The chemical problem at this site on coenzyme PQQ synthesis protein D, from Ignavibacteria, was one of mixed character. Oily side chains on helices lay beside charged residues and a stretch of exposed backbone, so a binder had to cover the first without leaving the polar groups unpartnered. The binder here was a nanobody. All structures were models, and computation rather than measurement decided whether each swap strengthened, weakened or maintained binding.

Target sequence: MFKKNKNLSEVNYLELTPIRNYNHIEEEKNKVSVLVPRFTNKFLVKYLVPRLKSPDIKVKLDKFGSAAWLKADGNKNVQLICDELLSEFGEEINPVVERVTKFYTQLYQYQFISFKELKERK

Starting nanobody: QVQLQESGGGLVQAGGSLRLSCAASGTGFIFGTMGWYRQAPGKERELVASITIFGFYDYADSVKGRFTISRDNAKNTVYLQMNSLKPEDTAVYYCAVNNRLTFDGGGEFDYWGQGTQVTVSS

In silico complex, binder last:
Amino acid sequence: MFKKNKNLSEVNYLELTPIRNYNHIEEEKNKVSVLVPRFTNKFLVKYLVPRLKSPDIKVKLDKFGSAAWLKADGNKNVQLICDELLSEFGEEINPVVERVTKFYTQLYQYQFISFKELKERK
Amino acid sequence: QVQLQESGGGLVQAGGSLRLSCAASGTGFIFGTMGWYRQAPGKERELVASITIFGFYDYADSVKGRFTISRDNAKNTVYLQMNSLKPEDTAVYYCAVNNRLTFDGGGEFDYWGQGTQVTVSS
């Protein structure tokens, strides 16, 4: 039983600054695969068939997920990221705040990203 | 290479329940999003429910509170428990898999089942 990251409902989500915890590779059509070194993310090891041929687990992201991942560079808060994604994709990504919030919450809870404002607290 | 086999459809009275299952074969672990779509005669195919590998789910508004999606990653199987069925739920239900972690549980799905008929009589 793992202790989850800090409860996000206690902060203004749009003011949080997401930062990636893993490297990635870029693919065609502006999509990325997140590179998770084997045995470094305990949530992933229980969902995977064991593989001995690769040092990294590749987690493929779709078009919108890839764009959101790339913007989680530690330099932009969630509000700015939503504004940029809306500018880049238009109505196709709406409702952008709700969708980004859901996506980053998944990534945060499974330790794919951190929020800078939360890392320095006990 | 990935084949999807739906089961569990049939004829049921309004207010009844059905449980749909979809097993993936031909690939080991499906590292992405699984979902259920439905298509009624003369209508476009619509997303019913989706679930990520982390267990985060989403539902169409018309089925919230009545349908429950779940998955068993070890068996590469997704389920749809359908309760309080209504005649407007009558459709062919399709299992779908995206081998990418999707931004919102929707998006482009790579593999589709043949479909299973659900008929709800009044």

Residues were numbered sequentially along each chain, not by an antibody scheme. In the starting model, CDR1 leaned on target L44, Y47 and V59, CDR2 covered target Q106, Y110 and F112, and CDR3 ran along target K60 to D62 before reaching the helices. This design served as the current lead at the outset.

Mutant 1, N99Y with T102I in CDR3, was predicted to be weaker than the current lead. Binder N99 had grazed target K60, and binder T102 had rested on target D62. Both swaps put larger, greasier side chains beside charged residues, but the mutant had no reliable pose to show whether either was at fault.

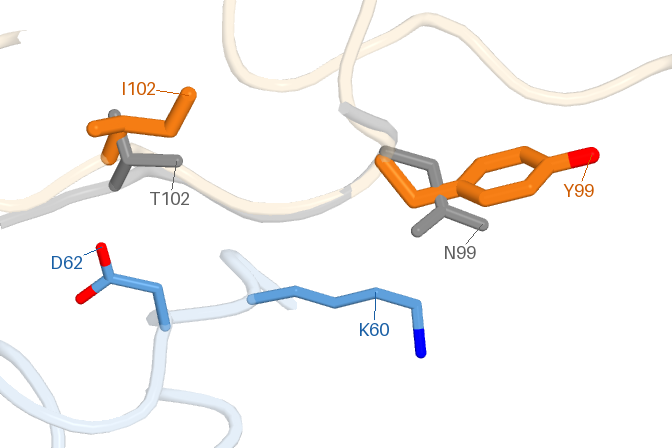
Binder swaps N99Y and T102I near target K60 and D62, with old side chains gray, new ones orange and target residues blue. In every panel, a dashed line is a polar contact in that particular model; a bond that most other predictions lack is treated as absent in the text.

As a result of F29M and L101R in mutant 2, predicted affinity was lost. Binder F29 had lain against target Y47, while binder L101 had packed on target V59 and L61 and made backbone hydrogen bonds with K60 and D62. Arginine plausibly suited that oily spot poorly, though the paired swaps and an uncertain pose left this unproven.

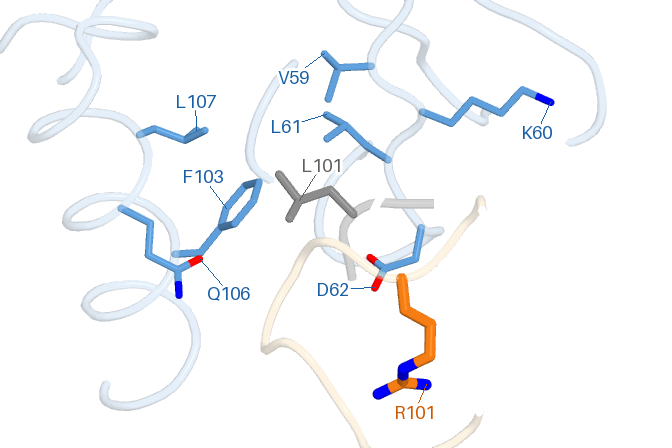
Binder L101R with target V59 to D62, F103, Q106 and L107.

The I53L form, mutant 3, was expected to grip the target about as tightly as the current lead. In CDR2, isoleucine had packed against target Y47, whereas leucine only brushed target L44. The position seemed indifferent to the branching of its aliphatic side chain. The swap was not kept.

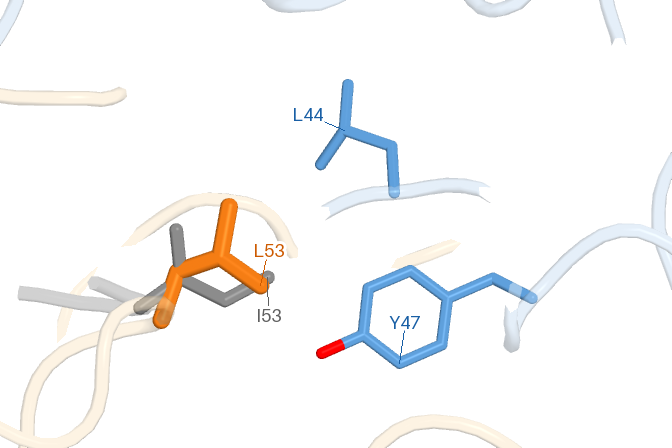
Binder I53L beside target L44 and Y47.

The modelled interaction between the target and mutant 4, R100N with T102I, suffered. Binder R100 had formed a salt bridge with target E27, hydrogen-bonded to the L61 backbone and lain across K31 and K60 to D62. No dependable pose showed what replaced these contacts. T102I, beside target D62, had now appeared in two weaker mutants, which made it a suspect, although it was never tested alone.

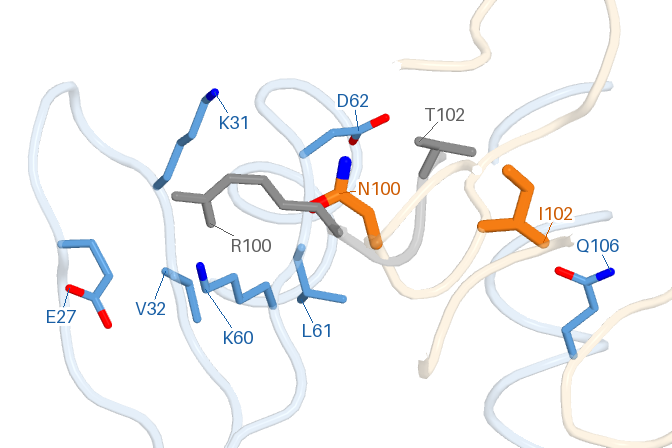
Binder R100N and T102I with target E27, K31, K60, L61 and D62.

Mutant 5, G32I with R100T, came out stronger than the current lead in the prediction. Binder T100 kept the packing on target K60, L61 and D62, giving up the E27 salt bridge but also removing a positive charge from beside target K31. In CDR1, I32 lightly touched target V59, where glycine had made no steady contact. The pose shifted, and binder F29 and F31 lost their packing. Relief of charge repulsion may have helped, but neither swap could be credited separately. Both were carried forward.

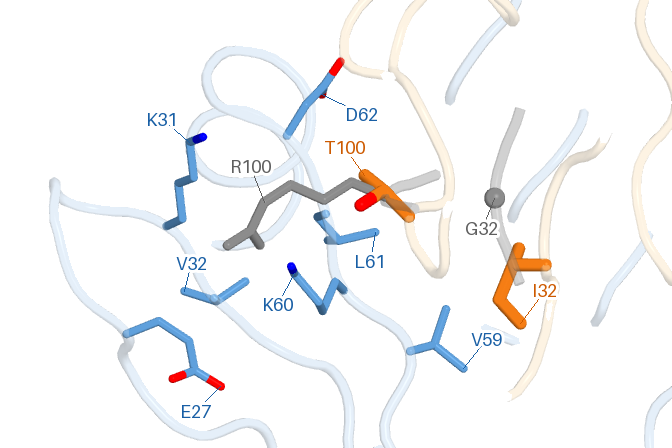
Binder R100T and G32I with target E27, K31 and V59 to D62.

With I32V and N99Y in mutant 6, computed affinity was neither gained nor lost. Binder V32 and L101 settled against target V59, while binder I53 and framework N73 left target Y47. Y99 packed on target K60 and made the same backbone hydrogen bond as asparagine, a bond that needs no particular side chain. Gains and losses may have cancelled, and the current lead stayed.

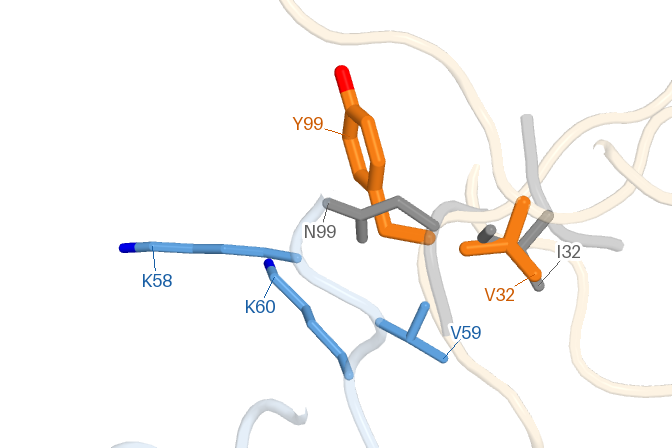
Binder N99Y and I32V beside target K58, V59 and K60.

The T102P form, mutant 7, was predicted to hold the target more tightly. Threonine had packed on target D62, but proline only skimmed D62 and target F103, so added contact did not explain the gain. Proline restricts the backbone and may have held CDR3 in a shape suited to the site. This mutant became the current lead.

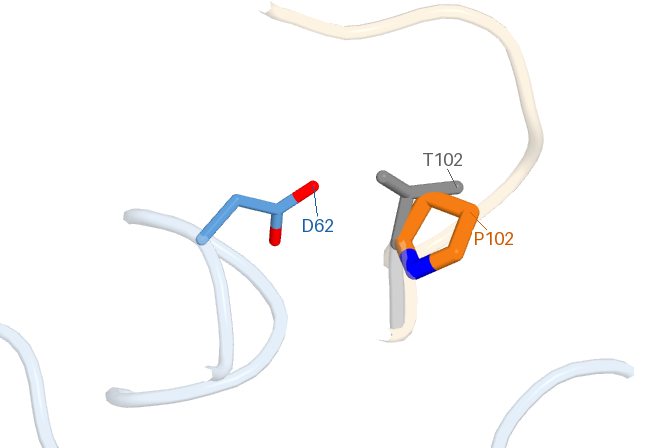
Binder T102P next to target D62.

The predicted interaction worsened for mutant 8, which carried F54L and N99V. Binder F54 had contacted target F43, L44, Y110 and F112, with a backbone hydrogen bond to Y110. Leucine kept only the packing on F43 and Y110. Binder V99 lost the backbone bond to target K60 and hardly reached that residue. Both CDR2 and CDR3 had loosened, so either swap could have been responsible.

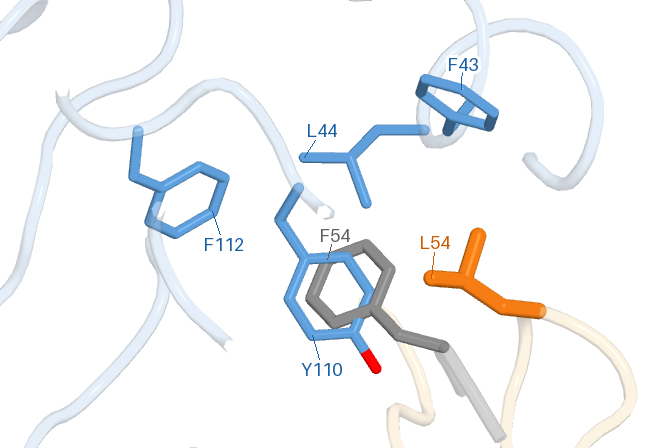
Binder F54L among target F43, L44, Y110 and F112.

Set against the current lead, mutant 9, G28D in CDR1, was computed to be weaker. Glycine and aspartate each made only glancing contact with target R51, so the new charge found no salt bridge, and the pose shifted. The loop may have needed the backbone freedom of glycine, though the contacts themselves offered little explanation.

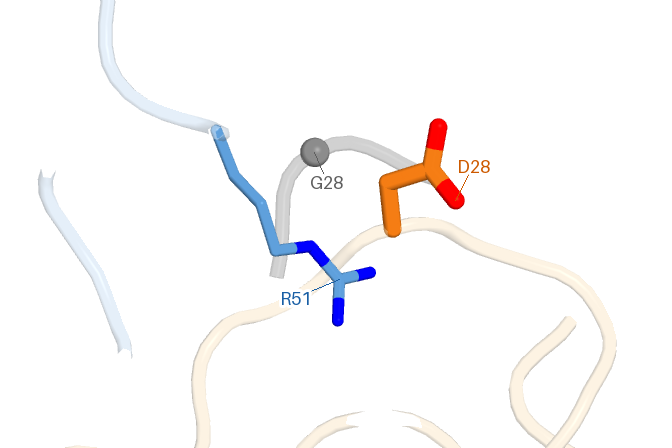
Binder G28D near target R51, with the old binder laid onto the new pose.

Through F103L and G105P in mutant 10, predicted affinity was gained. Binder L103 no longer reached target I93, but kept the backbone bond to D62 and the packing on target F64, G65, R99, V100 and F103. Binder P105 brushed target R99, where glycine had had no steady partner. In CDR2, T52 gained a hydrogen bond to target Q106, and F56 traded target Y110 for K102 and T105. Leucine may have seated more easily, or proline may have stiffened the loop. The two were not separated, and both joined the current lead.

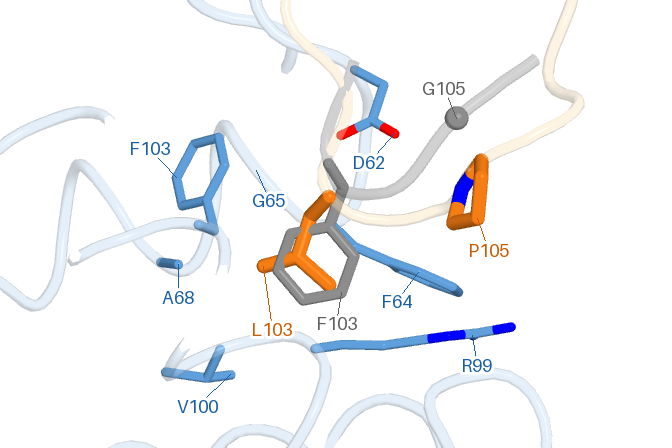
Binder F103L and G105P with target D62, F64, G65, R99, V100 and F103.

The G26A and F54L form, mutant 11, was expected to grip less tightly. Binder A26 lost the faint contact that glycine had made with target V49. Binder L54 retained target Q106 and Y110, including the backbone bond, but let go of F43, L44 and F112. CDR3 also rearranged some packing. F54L was again not isolated, yet its repeated loss of contacts suggested that this patch needed the broad face of an aromatic ring.

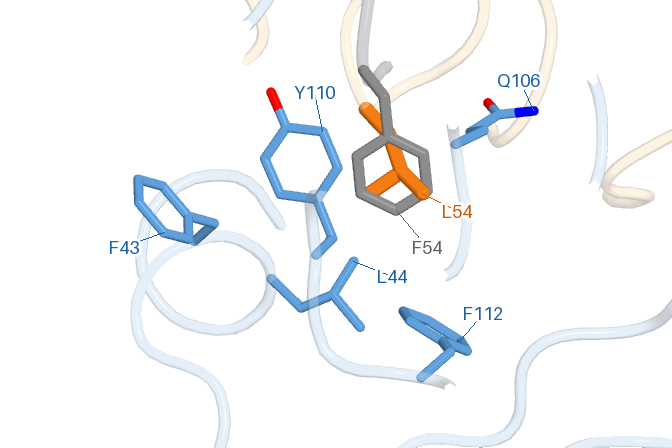
Binder F54L with target F43, L44, Q106, Y110 and F112.

The modelled interaction with mutant 12, T100V, was essentially unaffected. Valine has nearly the shape of threonine and packed on the same target residues, K60, L61 and D62. The hydroxyl therefore appeared dispensable, although the current lead kept T100.

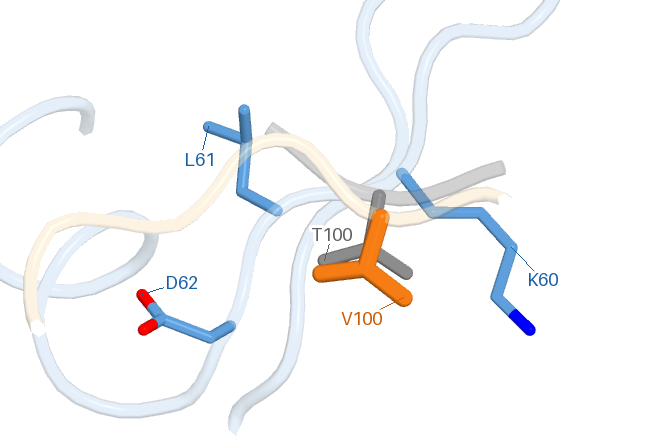
Binder T100V against target K60, L61 and D62.

Mutant 13, T52K with F56D, was far weaker than the current lead by prediction. Binder K52 lost the hydrogen bond to target Q106. Binder D56 hydrogen-bonded to target Y110 but abandoned the packing on K102, T105 and Q106. The pose moved, breaking the backbone bonds from binder F54 to target Y110 and from binder Y57 to target K102, along with the salt bridge between binder D58 and K102. Together, the new charges seemed to have unseated CDR2.

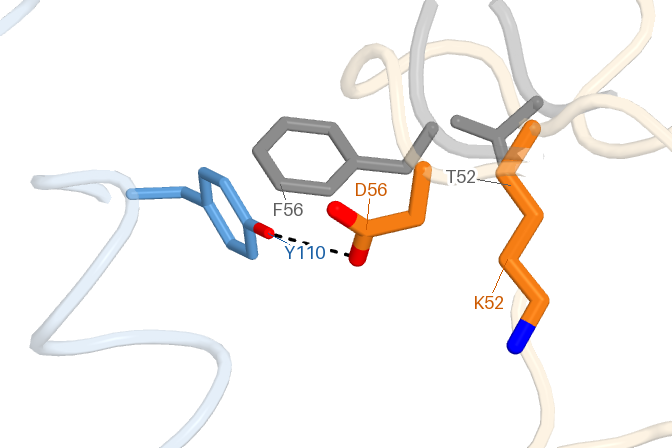
Binder F56D and T52K with target Y110, the old binder laid onto the new pose.

Following Y57N and N99Y in mutant 14, expected affinity neither rose nor fell. Binder N57 kept the backbone bond to target K102, suggesting that the tyrosine ring had mattered little, and binder Y99 grazed target K60 just as asparagine had. Elsewhere, binder E108 gained a salt bridge with target K31, binder I30 moved from target L48 to Y47, and binder F54 lost its backbone bond. Neither swap was kept.

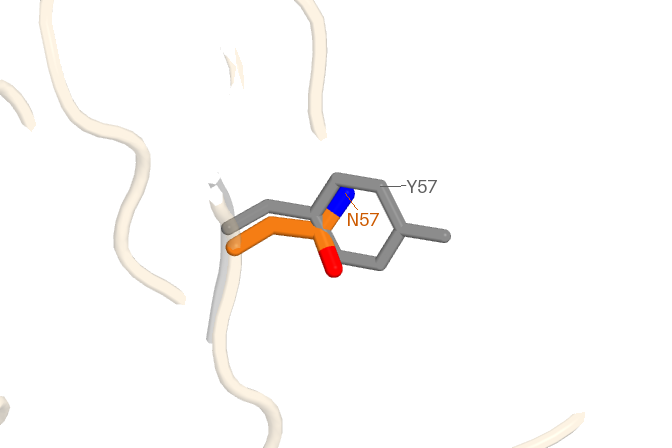
Binder Y57N, with no target residue close enough to be drawn.

The F54V and L103D form, mutant 15, was predicted to grip much less tightly, and no trustworthy pose emerged. Valine offered far less surface than binder F54 had spread over target F43, L44, Y110 and F112. Aspartate put a charge where binder L103 had nestled among target F64, V100 and F103, near the acidic D62. Either change could have undone a hydrophobic anchor.

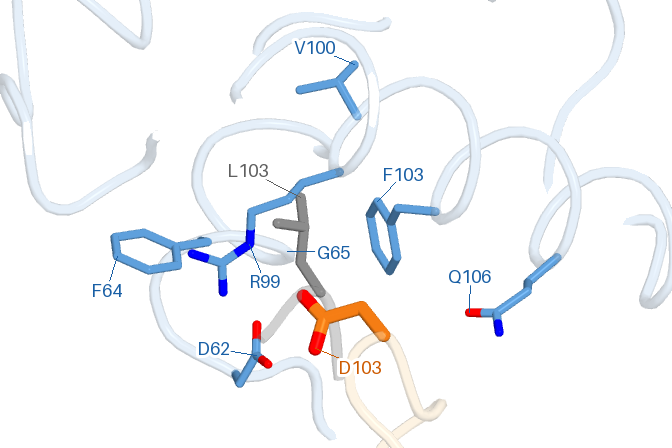
Binder L103D with target D62, F64, G65, R99, V100 and F103.

The computed interaction between the target and mutant 16, T100A with P102T, suffered badly. Binder A100 reached only target K60, losing L61 and D62. Binder T102 rested on D62 again, but reversed the proline swap that had earlier helped on its own. Binder D104 lost its salt bridge with target R99, and new contacts from binder N99 and L101 apparently did not compensate. Less packing and a looser loop may both have contributed.

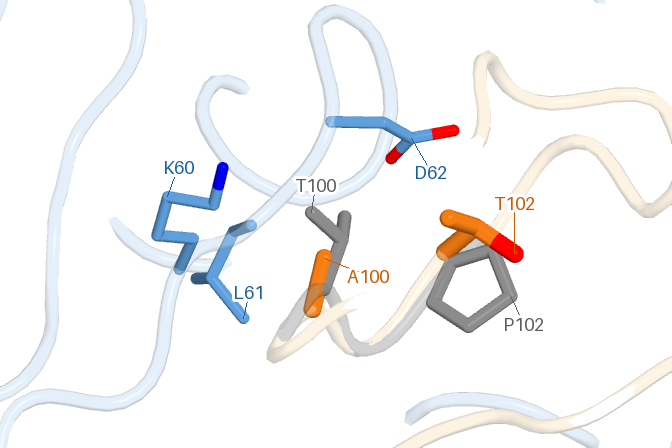
Binder T100A and P102T beside target K60, L61 and D62.

The best design overall was mutant 10, which carried G32I, R100T, T102P, F103L and G105P. It had a confidently modelled interface and was predicted to bind far better than the starting nanobody.

Final nanobody: QVQLQESGGGLVQAGGSLRLSCAASGTGFIFITMGWYRQAPGKERELVASITIFGFYDYADSVKGRFTISRDNAKNTVYLQMNSLKPEDTAVYYCAVNNTLPLDPGGEFDYWGQGTQVTVSS

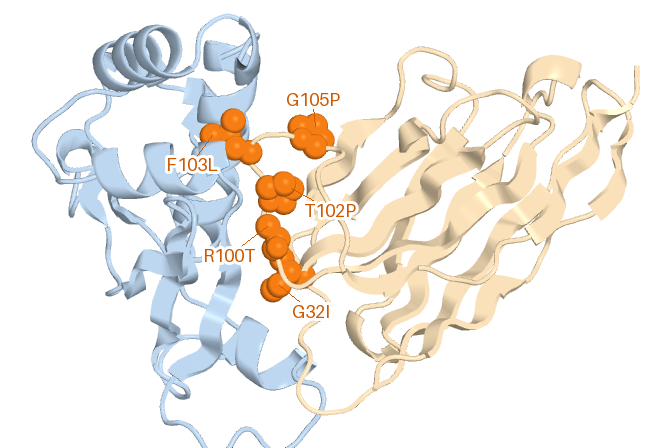
The whole final complex, with the target pale blue, the binder pale orange and side chains that differ from the start as orange spheres.

The predictions favored a binder with two hydrophobic anchors. One was aromatic F54, spread across target F43, L44, Y110 and F112. The other was leucine at binder position 103, against target F64, G65, V100 and F103. Around the first, binder T52 hydrogen-bonded to target Q106, F56 covered the neighboring helix surface, and D58 paired with target K102. Near the second, binder D104 paired with target R99.

Along target K60 to D62, the models favored backbone hydrogen bonding from CDR3, a compact branched threonine or valine at binder position 100, a hydrophobic leucine at 101 and proline at 102. Proline at 105 and isoleucine at 32 belonged to favored pairs of swaps. Binder positions 53 and 57 tolerated the replacements tried, and 99 could accommodate tyrosine.

The predictions argued against aspartate in place of binder G28. On the evidence of paired swaps only, they also disfavored shrinking F54, trimming position 100 to alanine, placing isoleucine at 102, and introducing charges at binder positions 52, 56, 101 or 103.